Nanobody variants against a Gallibacterium nucleotidyltransferase domain protein

A lone tryptophan marked the binding site on the target, a polymerase beta nucleotidyltransferase domain-containing protein from Gallibacterium. It lay in a loop that also carried two aspartates, beside a helical face of mixed polar and nonpolar residues. All structures described here, and every gain, loss or lack of effect, were estimated by computation rather than measured.

Target sequence: MCKLDIQPQHFEIVKQILRTYLPDYEVRAFGSRVKQTATTFSDLDLAVMSEKALSLRQLCEVEQAFSDSDLPWKVDVVDWATTTPAFQAIIMQKSIVIQQKPA

Starting nanobody: EVQLVESGGGVVQPGRSLRLSCAASGFIIIFARMHWVRQAPGKGLEWIGNIDFFRDTDYNPSLKSLVTISRDDSTNTLYLQMNSLRAEDTAIYYCARNKKYYIGGTPIYILAYWGKGTLVTVSS

Computed backbone of the complex, before any changes:
């Protein structure tokens, strides 16, 4: 079972930002913090499991919130609907759901 | 666009208390580390303290017993409570927000967003 390589207090910040700005989306973590290859300042990579491209405003607002937070690493937000099938396959190979789509 | 607007300043007698407000717009205040800073006439900037996501506060040791920082998440507003005011507390009071930059993957933090300030004059 995959675990996300971040401290619990940082995970609370991430979850609250996602609930605030992207409440209607499933969000998956992928990359080094899921693969257990992260260093101290490795990015946190997130995929927003969108069906249509996110609005520029929505994406800018969530990225600004992450950038301005106390999180010690950069958060990269990927808009699934705008990615290539090859990259989608890479994401799905090893990822963890960190926010579920609402019922 | 980020905006910070301080209010609540004015002329106050020594020994009294005063609460300053900082209305934030363009971001949700709980997600940023928020600071209060003041500048007395003819002096440099003096950091007062900050508050984080968890409401943990950190204060300038010389001011710790005189000030309390809080926030109201529902109104997106930061507060500075000041007690037992003295003439040396006369200053322009600013709220400010961190901005994080990366240099070679290492984060550095600067106070990049400031309000215009609110003047507090402590006069008998």
């Amino acid at each position: 079972m995959c675990k996300l390589d971040i401290q619990p207090q940082h995970f609370e910040i991430v979850k609250q930002i996602l609930r605030t700005y992207l409440p209607d989306y499933e969000v998956r973590a992928f990359g080094s913090r899921v693969k257990q290859t992260a260093t101290t300042f490795s990015d946190l990579d997130l995929a927003v499991m969108s069906e249509k491209a996110l609005s520029l405003r929505q994406l800018c607002e969530v990225e600004q919130a992450f950038s301005d937070s106390d999180l010690p690493w950069k958060v990269d937000v990927v808009d699934w609907a705008t990615t290539t099938p090859a990259f989608q396959a890479i994401i799905m190979q090893k990822s963890i759901v960190i926010q579920q789509k609402p019922a | 666009e980020v905006q910070l607007v301080e209010s609540g300043g004015g002329v106050v007698q020594p020994g009294r208390s005063l609460r300053l407000s900082c209305a934030a717009s363009g971001f949700i205040i709980i997600f940023a580390r928020m600071h209060w800073v003041r500048q007395a006439p003819g002096k440099g900037l003096e950091w007062i303290g900050n508050i984080d996501f968890f409401r943990d506060t950190d204060y300038n040791p010389s001011l710790k017993s005189l000030v309390t920082i809080s926030r109201d998440d529902s109104t997106n507003t930061l507060y500075l409570q000041m007690n037992s005011l003295r003439a040396e507390d006369t200053a322009i009071y600013y709220c400010a927000r961190n901005k994080k930059y990366y240099i070679g993957g290492t984060p550095i933090y600067i106070l990049a967003y400031w309000g215009k300030g609110t003047l507090v004059t402590v006069s008998s």

Residues were numbered sequentially along each chain, not by an antibody scheme. In the starting model, the binder's CDR1 and CDR2 loops met the target helix from Gln9 to Tyr21. CDR1 also reached Asp70 in the target loop, while CDR3 ran along the target from Ser67 to Lys74 and touched its Phe41. Each trial made one mutation in the incumbent, the best binder design up to that point, and was judged against it.

1. Tyr109Ala, in CDR3, was predicted to be neutral. The tyrosine had only grazed target residues Ser69, Asp70, Leu71 and Pro72, and the alanine made no persistent contact. The ring apparently contributed little in this pose, and the starting design remained the incumbent.

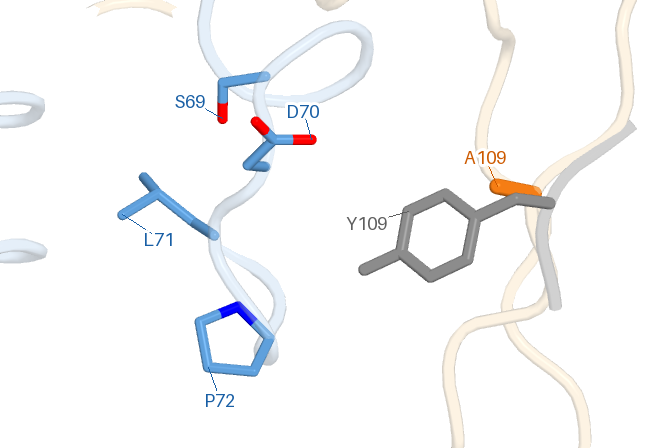
Tyr109Ala is shown with the old side chain in gray, the new one in orange and target residues Ser69, Asp70, Leu71 and Pro72 in blue. The close-ups each come from a single predicted structure, whose polar contacts are dashed; the description keeps to bonds found in a majority of the models.

2. Phe54Glu, in CDR2, was predicted to destabilize the complex severely. The phenylalanine had rested against Gln9, Glu12 and Ile13 of the target helix, whereas the variant could not be placed reliably on the target. The mutation probably both uncovered nonpolar surface and brought a negative charge close to the target's Glu12. Phe54 was kept.

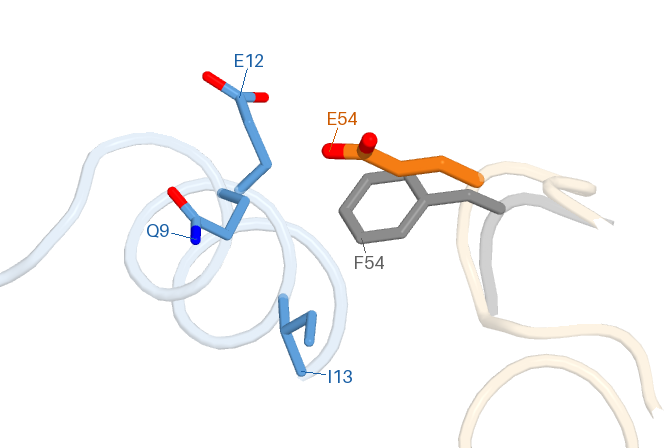
Phe54Glu is shown beside target residues Gln9, Glu12 and Ile13.

3. Arg33Asn, in CDR1, was strongly disfavored by the calculation. The arginine had lain against the target's Asp70 and formed a salt bridge with it; with asparagine, no dependable binding mode emerged. Asparagine is both shorter and uncharged, so the trial did not separate the value of reach from that of charge. Arg33 stayed.

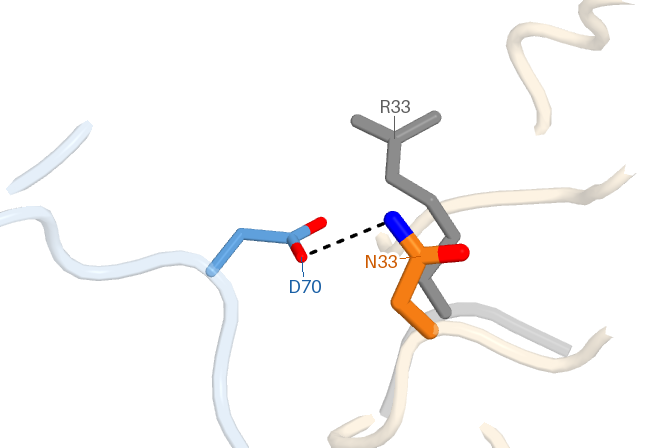
Arg33Asn is shown with the target's Asp70.

4. Lys99Arg, in CDR3, left the nanobody about as likely to bind, by the model. Neither side chain held a lasting contact with the target, and both are positively charged, which plausibly explained the lack of effect. The incumbent was unchanged.

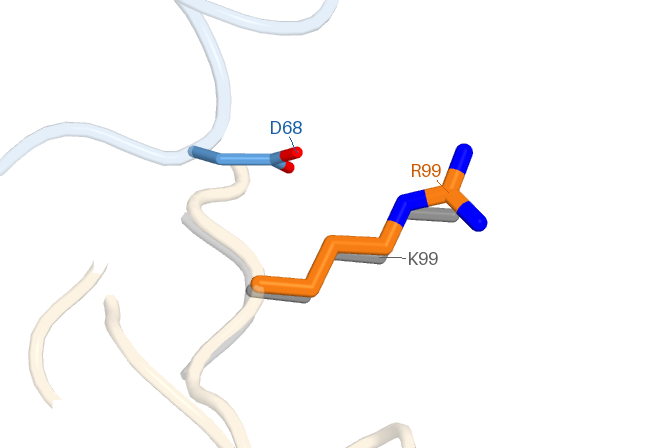
Lys99Arg is shown with the target's Asp68.

5. The calculation neither favored nor disfavored Ile30Gln, in CDR1. Isoleucine and glutamine alike only brushed the target's Gln16, suggesting a peripheral position that could accept a nonpolar or a polar side chain. The mutation was not carried forward.

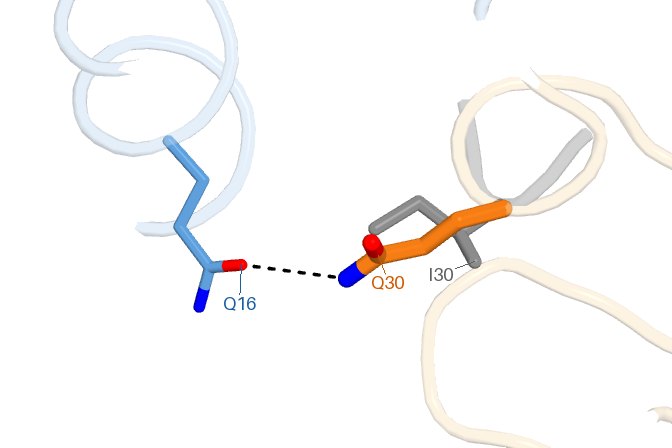
Ile30Gln is shown next to the target's Gln16.

6. Ala32Ile, in CDR1, was predicted to stabilize the complex, and the variant became the incumbent. Alanine had scarcely reached the target's Asp68, while isoleucine packed against both Asp68 and Ser69. Its neighbors adjusted too: binder Phe31 exchanged contacts with target Thr20 and Tyr21 for one with Ser69 and gained a backbone-to-backbone hydrogen bond with Asp70. Binder Arg33 lost its salt bridge to that aspartate but bonded to it through its own backbone. The larger side chain seemed to seat CDR1 more closely on the target loop, in an arrangement that did not need the salt bridge.

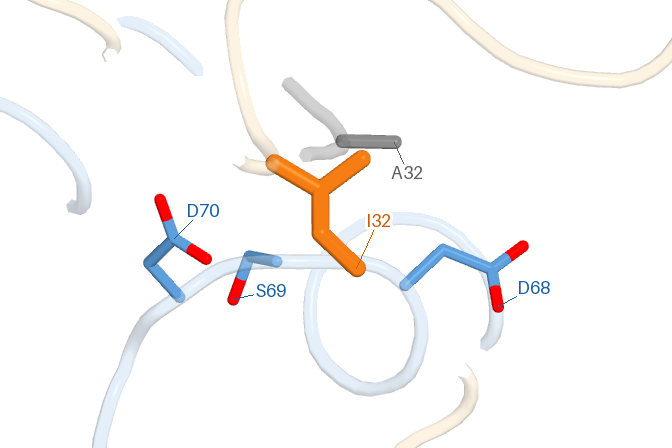
Ala32Ile is shown with target residues Asp68, Ser69 and Asp70.

7. Ile29Leu, in CDR1, made the nanobody much less likely to bind, by the model. The isoleucine had no sustained contact with the target, yet its isomer left the position of the binder uncertain. The contacts did not explain this, although a role in supporting the shape of CDR1 was possible. Ile29 was retained.

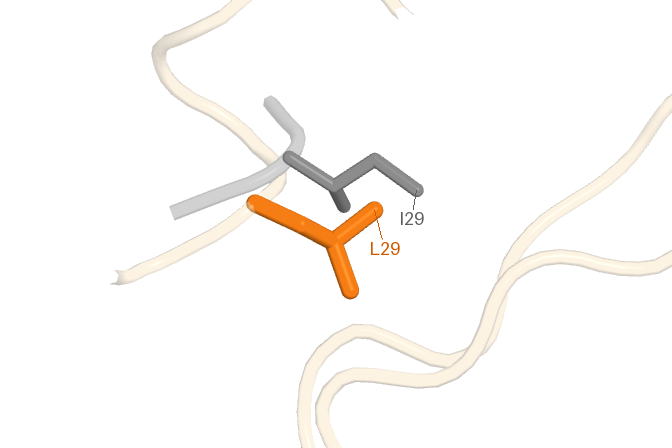
Ile29Leu is shown with no target residue close enough to be drawn.

8. Tyr109Gly was predicted to be highly deleterious. In the incumbent, the tyrosine now formed a hydrogen bond to the backbone of the target's Asp70, and the glycine variant gave no trustworthy complex. Because alanine had been tolerated here, the extra flexibility of glycine may have unsettled CDR3. Alanine was tested before Ala32Ile, however, so the side chain might also have come to matter more. The mutation was dropped.

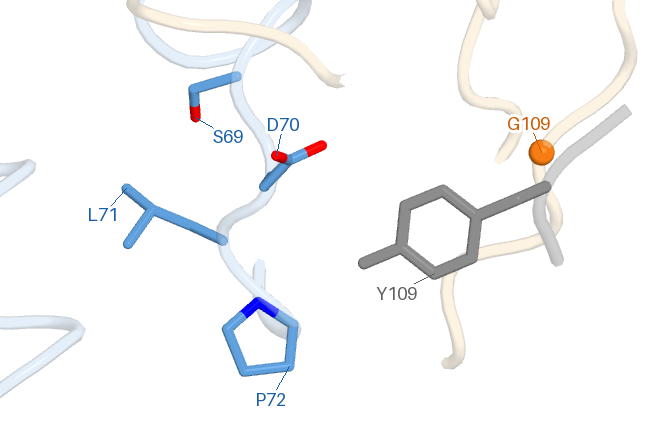
Tyr109Gly is shown with target residues Ser69 to Pro72.

9. The calculation favored Tyr102Phe, in CDR3, and it was carried forward. Tyrosine had lain against the target's Trp73 and Lys74, with a hydrogen bond to the Trp73 backbone. Phenylalanine lost that bond, kept both packing contacts and added the target's Pro72. This stretch offers a proline ring, an indole and the hydrocarbon stem of a lysine, which may suit a wholly nonpolar ring better.

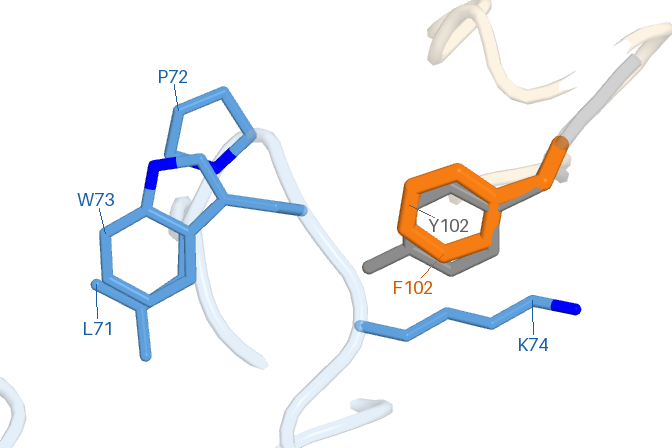
Tyr102Phe is shown with target residues Leu71, Pro72, Trp73 and Lys74.

10. Gly105Tyr, in CDR3, was predicted to leave the stability of the complex about the same. The tyrosine packed against the target's Phe41, which glycine had only skimmed, but binder Thr106 lost its own contact with that ring. One interaction appeared to have replaced another, and the incumbent kept Gly105.

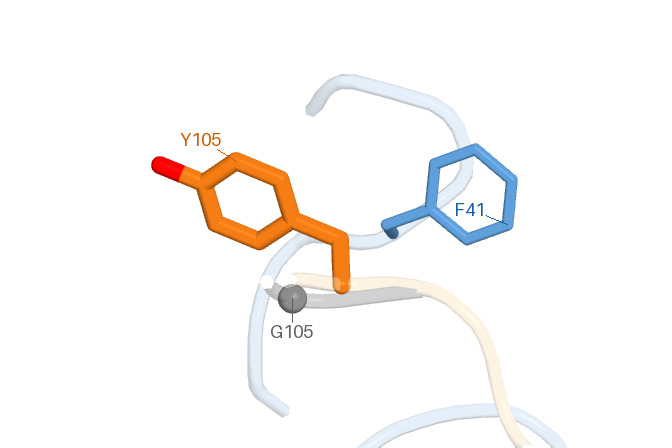
Gly105Tyr is shown beside the target's Phe41.

11. Ile28Leu, in CDR1, was predicted to be beneficial and gave a new incumbent. Both side chains rested on Tyr21 of the target helix, so the contacts alone did not account for the gain. Leucine branches one carbon farther from the backbone and may have fitted the aromatic ring more comfortably.

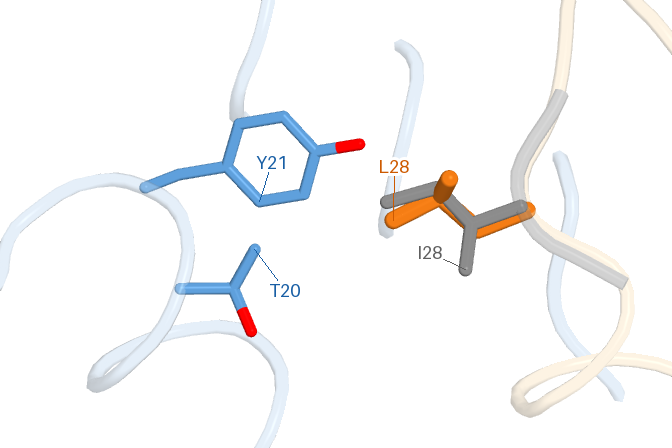
Ile28Leu is shown with target residues Thr20 and Tyr21.

12. Phe53Asn, in CDR2, was predicted to destabilize the complex greatly. The phenylalanine had spanned the target's Glu12, Ile13 and Gln16, whereas asparagine reached only Ile13, and binder Ile32 lost its contact with target Asp68. A small amide probably could not cover the helix, whose polar side chains also expose carbon atoms for a ring to lie on. Phe53 was kept.

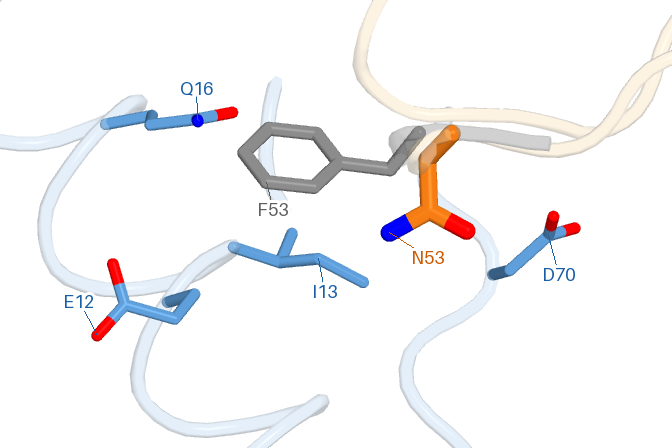
Phe53Asn is shown with target residues Glu12, Ile13, Gln16 and Asp70.

13. With Phe31Glu, in CDR1, the nanobody was far less likely to bind, by the model. The phenylalanine had bridged the two parts of the site, touching the target's Gln16, Ile17 and Ser69 while its backbone bonded to that of Asp70. The variant had no well-defined placement and was set aside. Burying a carboxylate near the target's Ile17 and its acidic loop would probably be costly.

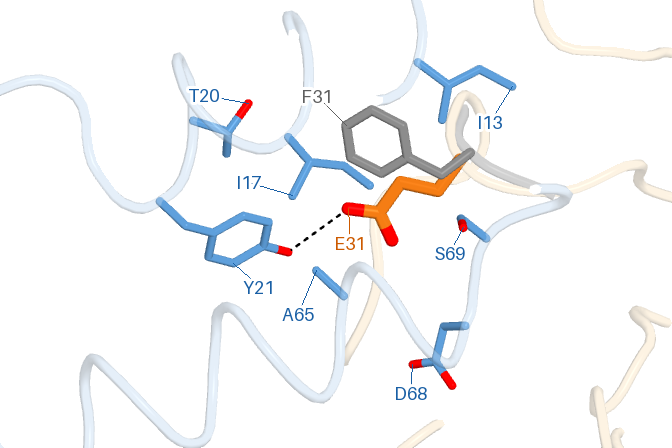
Phe31Glu is shown among target residues including Ile13, Ile17, Tyr21, Asp68 and Ser69.

14. Phe53Tyr was predicted to be neutral. Tyrosine preserved the packing against the target's Ile13 and Gln16, though not against Glu12. Set beside the asparagine result, this suggested that a polar group was acceptable as long as the aromatic ring remained. The incumbent did not change.

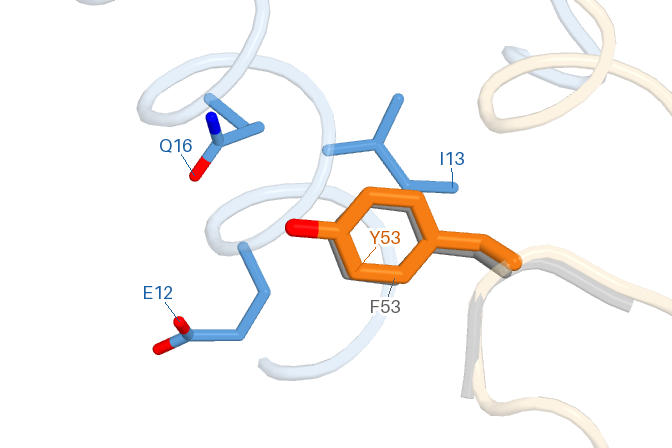
Phe53Tyr is shown with target residues Glu12, Ile13 and Gln16.

15. Phe31Val was neither favored nor disfavored by the calculation. Valine maintained the contacts with target Gln16, Ile17 and Ser69 and the backbone hydrogen bond with Asp70, and it also touched Ile13. Binder Leu28 and Ile30 gained contacts with target Thr20 and Gln16, respectively, perhaps compensating for the smaller side chain. Given the glutamate result, the position seemed to need nonpolar character more than a ring. Phe31 remained in the incumbent.

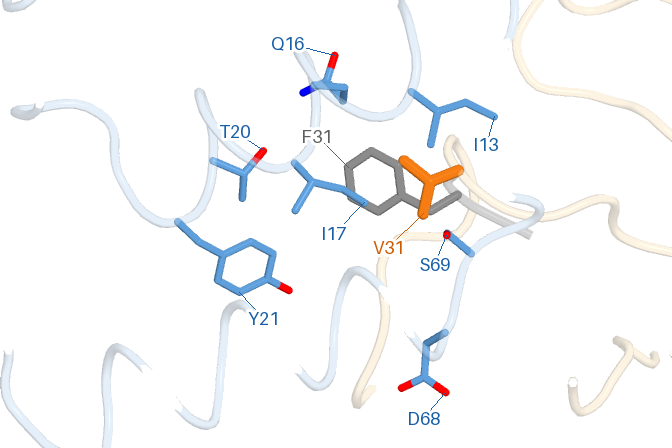
Phe31Val is shown among target residues including Ile13, Gln16, Ile17 and Ser69.

16. Tyr109Phe made the nanobody more likely to bind, by the model, and entered the incumbent. The tyrosine's hydrogen bond to the backbone of target Asp70 gave way to packing against that residue. A partly buried hydroxyl must shed water and meet strict bonding geometry, so removing it may have let the ring settle better. That reading also fitted the earlier finding that tyrosine offered no clear advantage over alanine.

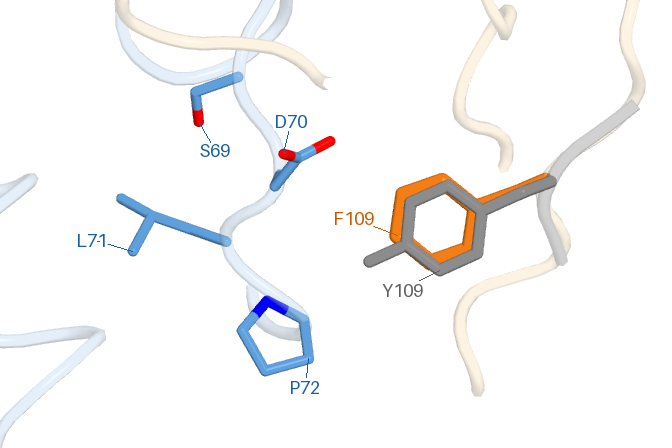
Tyr109Phe is shown with target residues Ser69 to Pro72.

17. Leu28Val was predicted to be deleterious. Leucine had packed against the target's Tyr21, but valine made only glancing contact with Thr20 and Tyr21. Binder Phe31 took up those two residues while losing target Ser69 and its backbone bond to Asp70. Binder Phe27 also lost target Asp68, although binder Arg33 gained packing on Asp70. The shorter side chain apparently let CDR1 shift toward the helix at the expense of the loop, and Leu28 stayed.

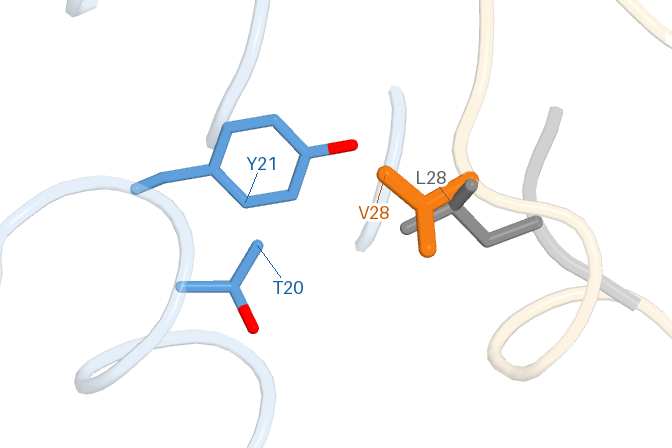
Leu28Val is shown with target residues Thr20 and Tyr21.

18. The calculation strongly disfavored Phe53Leu. Leucine held on to the target's Ile13 and touched Asp70, but gave up Glu12 and Gln16. Binder Arg33 recovered its salt bridge with target Asp70, while binder Phe27 lost target Asp68 and binder Ile32 lost target Ser69 and Asp70. Hydrophobicity alone seemed insufficient at this position, where only the broad, flat rings had been tolerated. Phe53 was again retained.

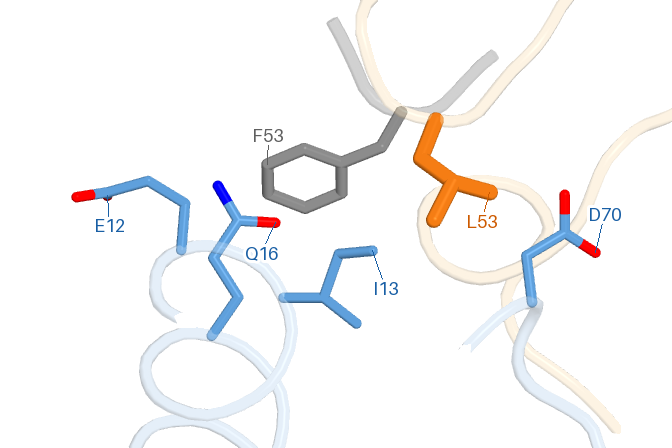
Phe53Leu is shown with target residues Glu12, Ile13, Gln16 and Asp70.

19. Ile32Asp was predicted to destabilize the complex sharply. The isoleucine had lain across the target's Asp68, Ser69 and Asp70, and the variant yielded no reliable bound structure. The likely cause was a loss of packing combined with repulsion from the two target aspartates. The incumbent stood.

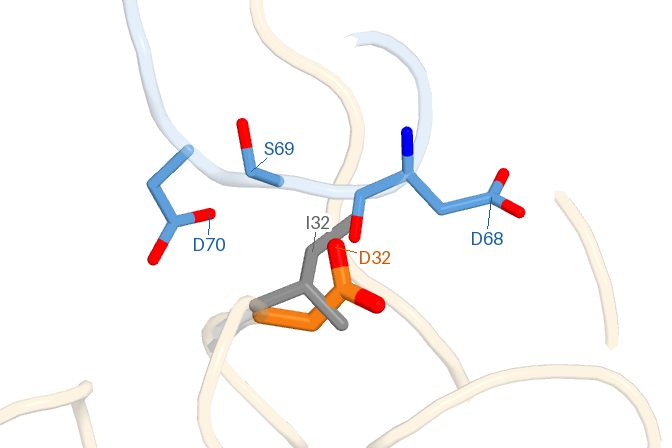
Ile32Asp is shown laid onto the earlier design's pose, with target residues Asp68, Ser69 and Asp70.

The best design overall was the incumbent from trial 16, which combined Ile28Leu, Ala32Ile, Tyr102Phe and Tyr109Phe. The calculation favored it strongly over the start, and its interface was predicted with confidence.

Final nanobody: EVQLVESGGGVVQPGRSLRLSCAASGFLIIFIRMHWVRQAPGKGLEWIGNIDFFRDTDYNPSLKSLVTISRDDSTNTLYLQMNSLRAEDTAIYYCARNKKYFIGGTPIFILAYWGKGTLVTVSS

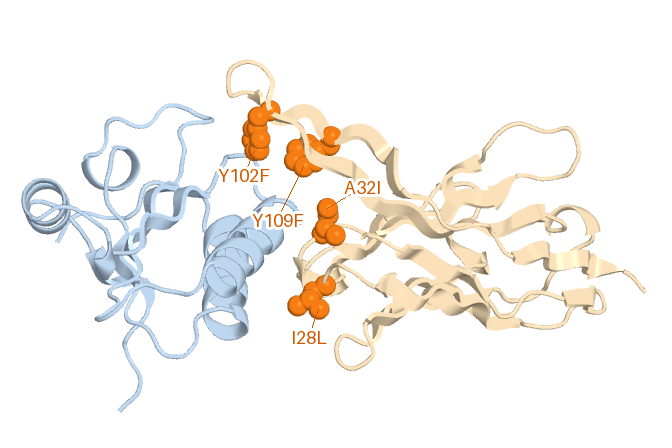
The whole final complex is shown with the target in pale blue, the binder in pale orange and the side chains that differ from the start as orange spheres.

Taken together, the predictions favored nonpolar packing on both the target helix and its acidic loop. On the helix, they favored a binder with leucine at position 28 against target Tyr21, a nonpolar residue such as phenylalanine or valine at 31, an aromatic ring at 53, and phenylalanine over glutamate at 54. On the loop, they favored isoleucine at binder position 32 across target Asp68 to Asp70, and phenylalanine over tyrosine at 102 and 109, facing target Pro72 to Lys74 and Asp70, respectively.

Polar contacts completed the modelled interface. The backbones of binder Phe31 and Arg33 bonded to target Asp70, binder Arg97 formed a salt bridge with target Asp68, and binder Lys100 bonded to the target backbone at Phe66, Ser69 and Leu71. Arg97 and Lys100 were never mutated, nor were binder Phe27, on target Asp68, or binder Thr106 and Pro107, on target Phe41, so their requirements remained untested. The tolerated mutations at binder positions 30, 99 and 105 brought no gain. The predictions argued against acidic side chains at 31, 32 and 54, smaller replacements at 28, 33 and 53, glycine at 109, and even the conservative exchange of Ile29 for leucine.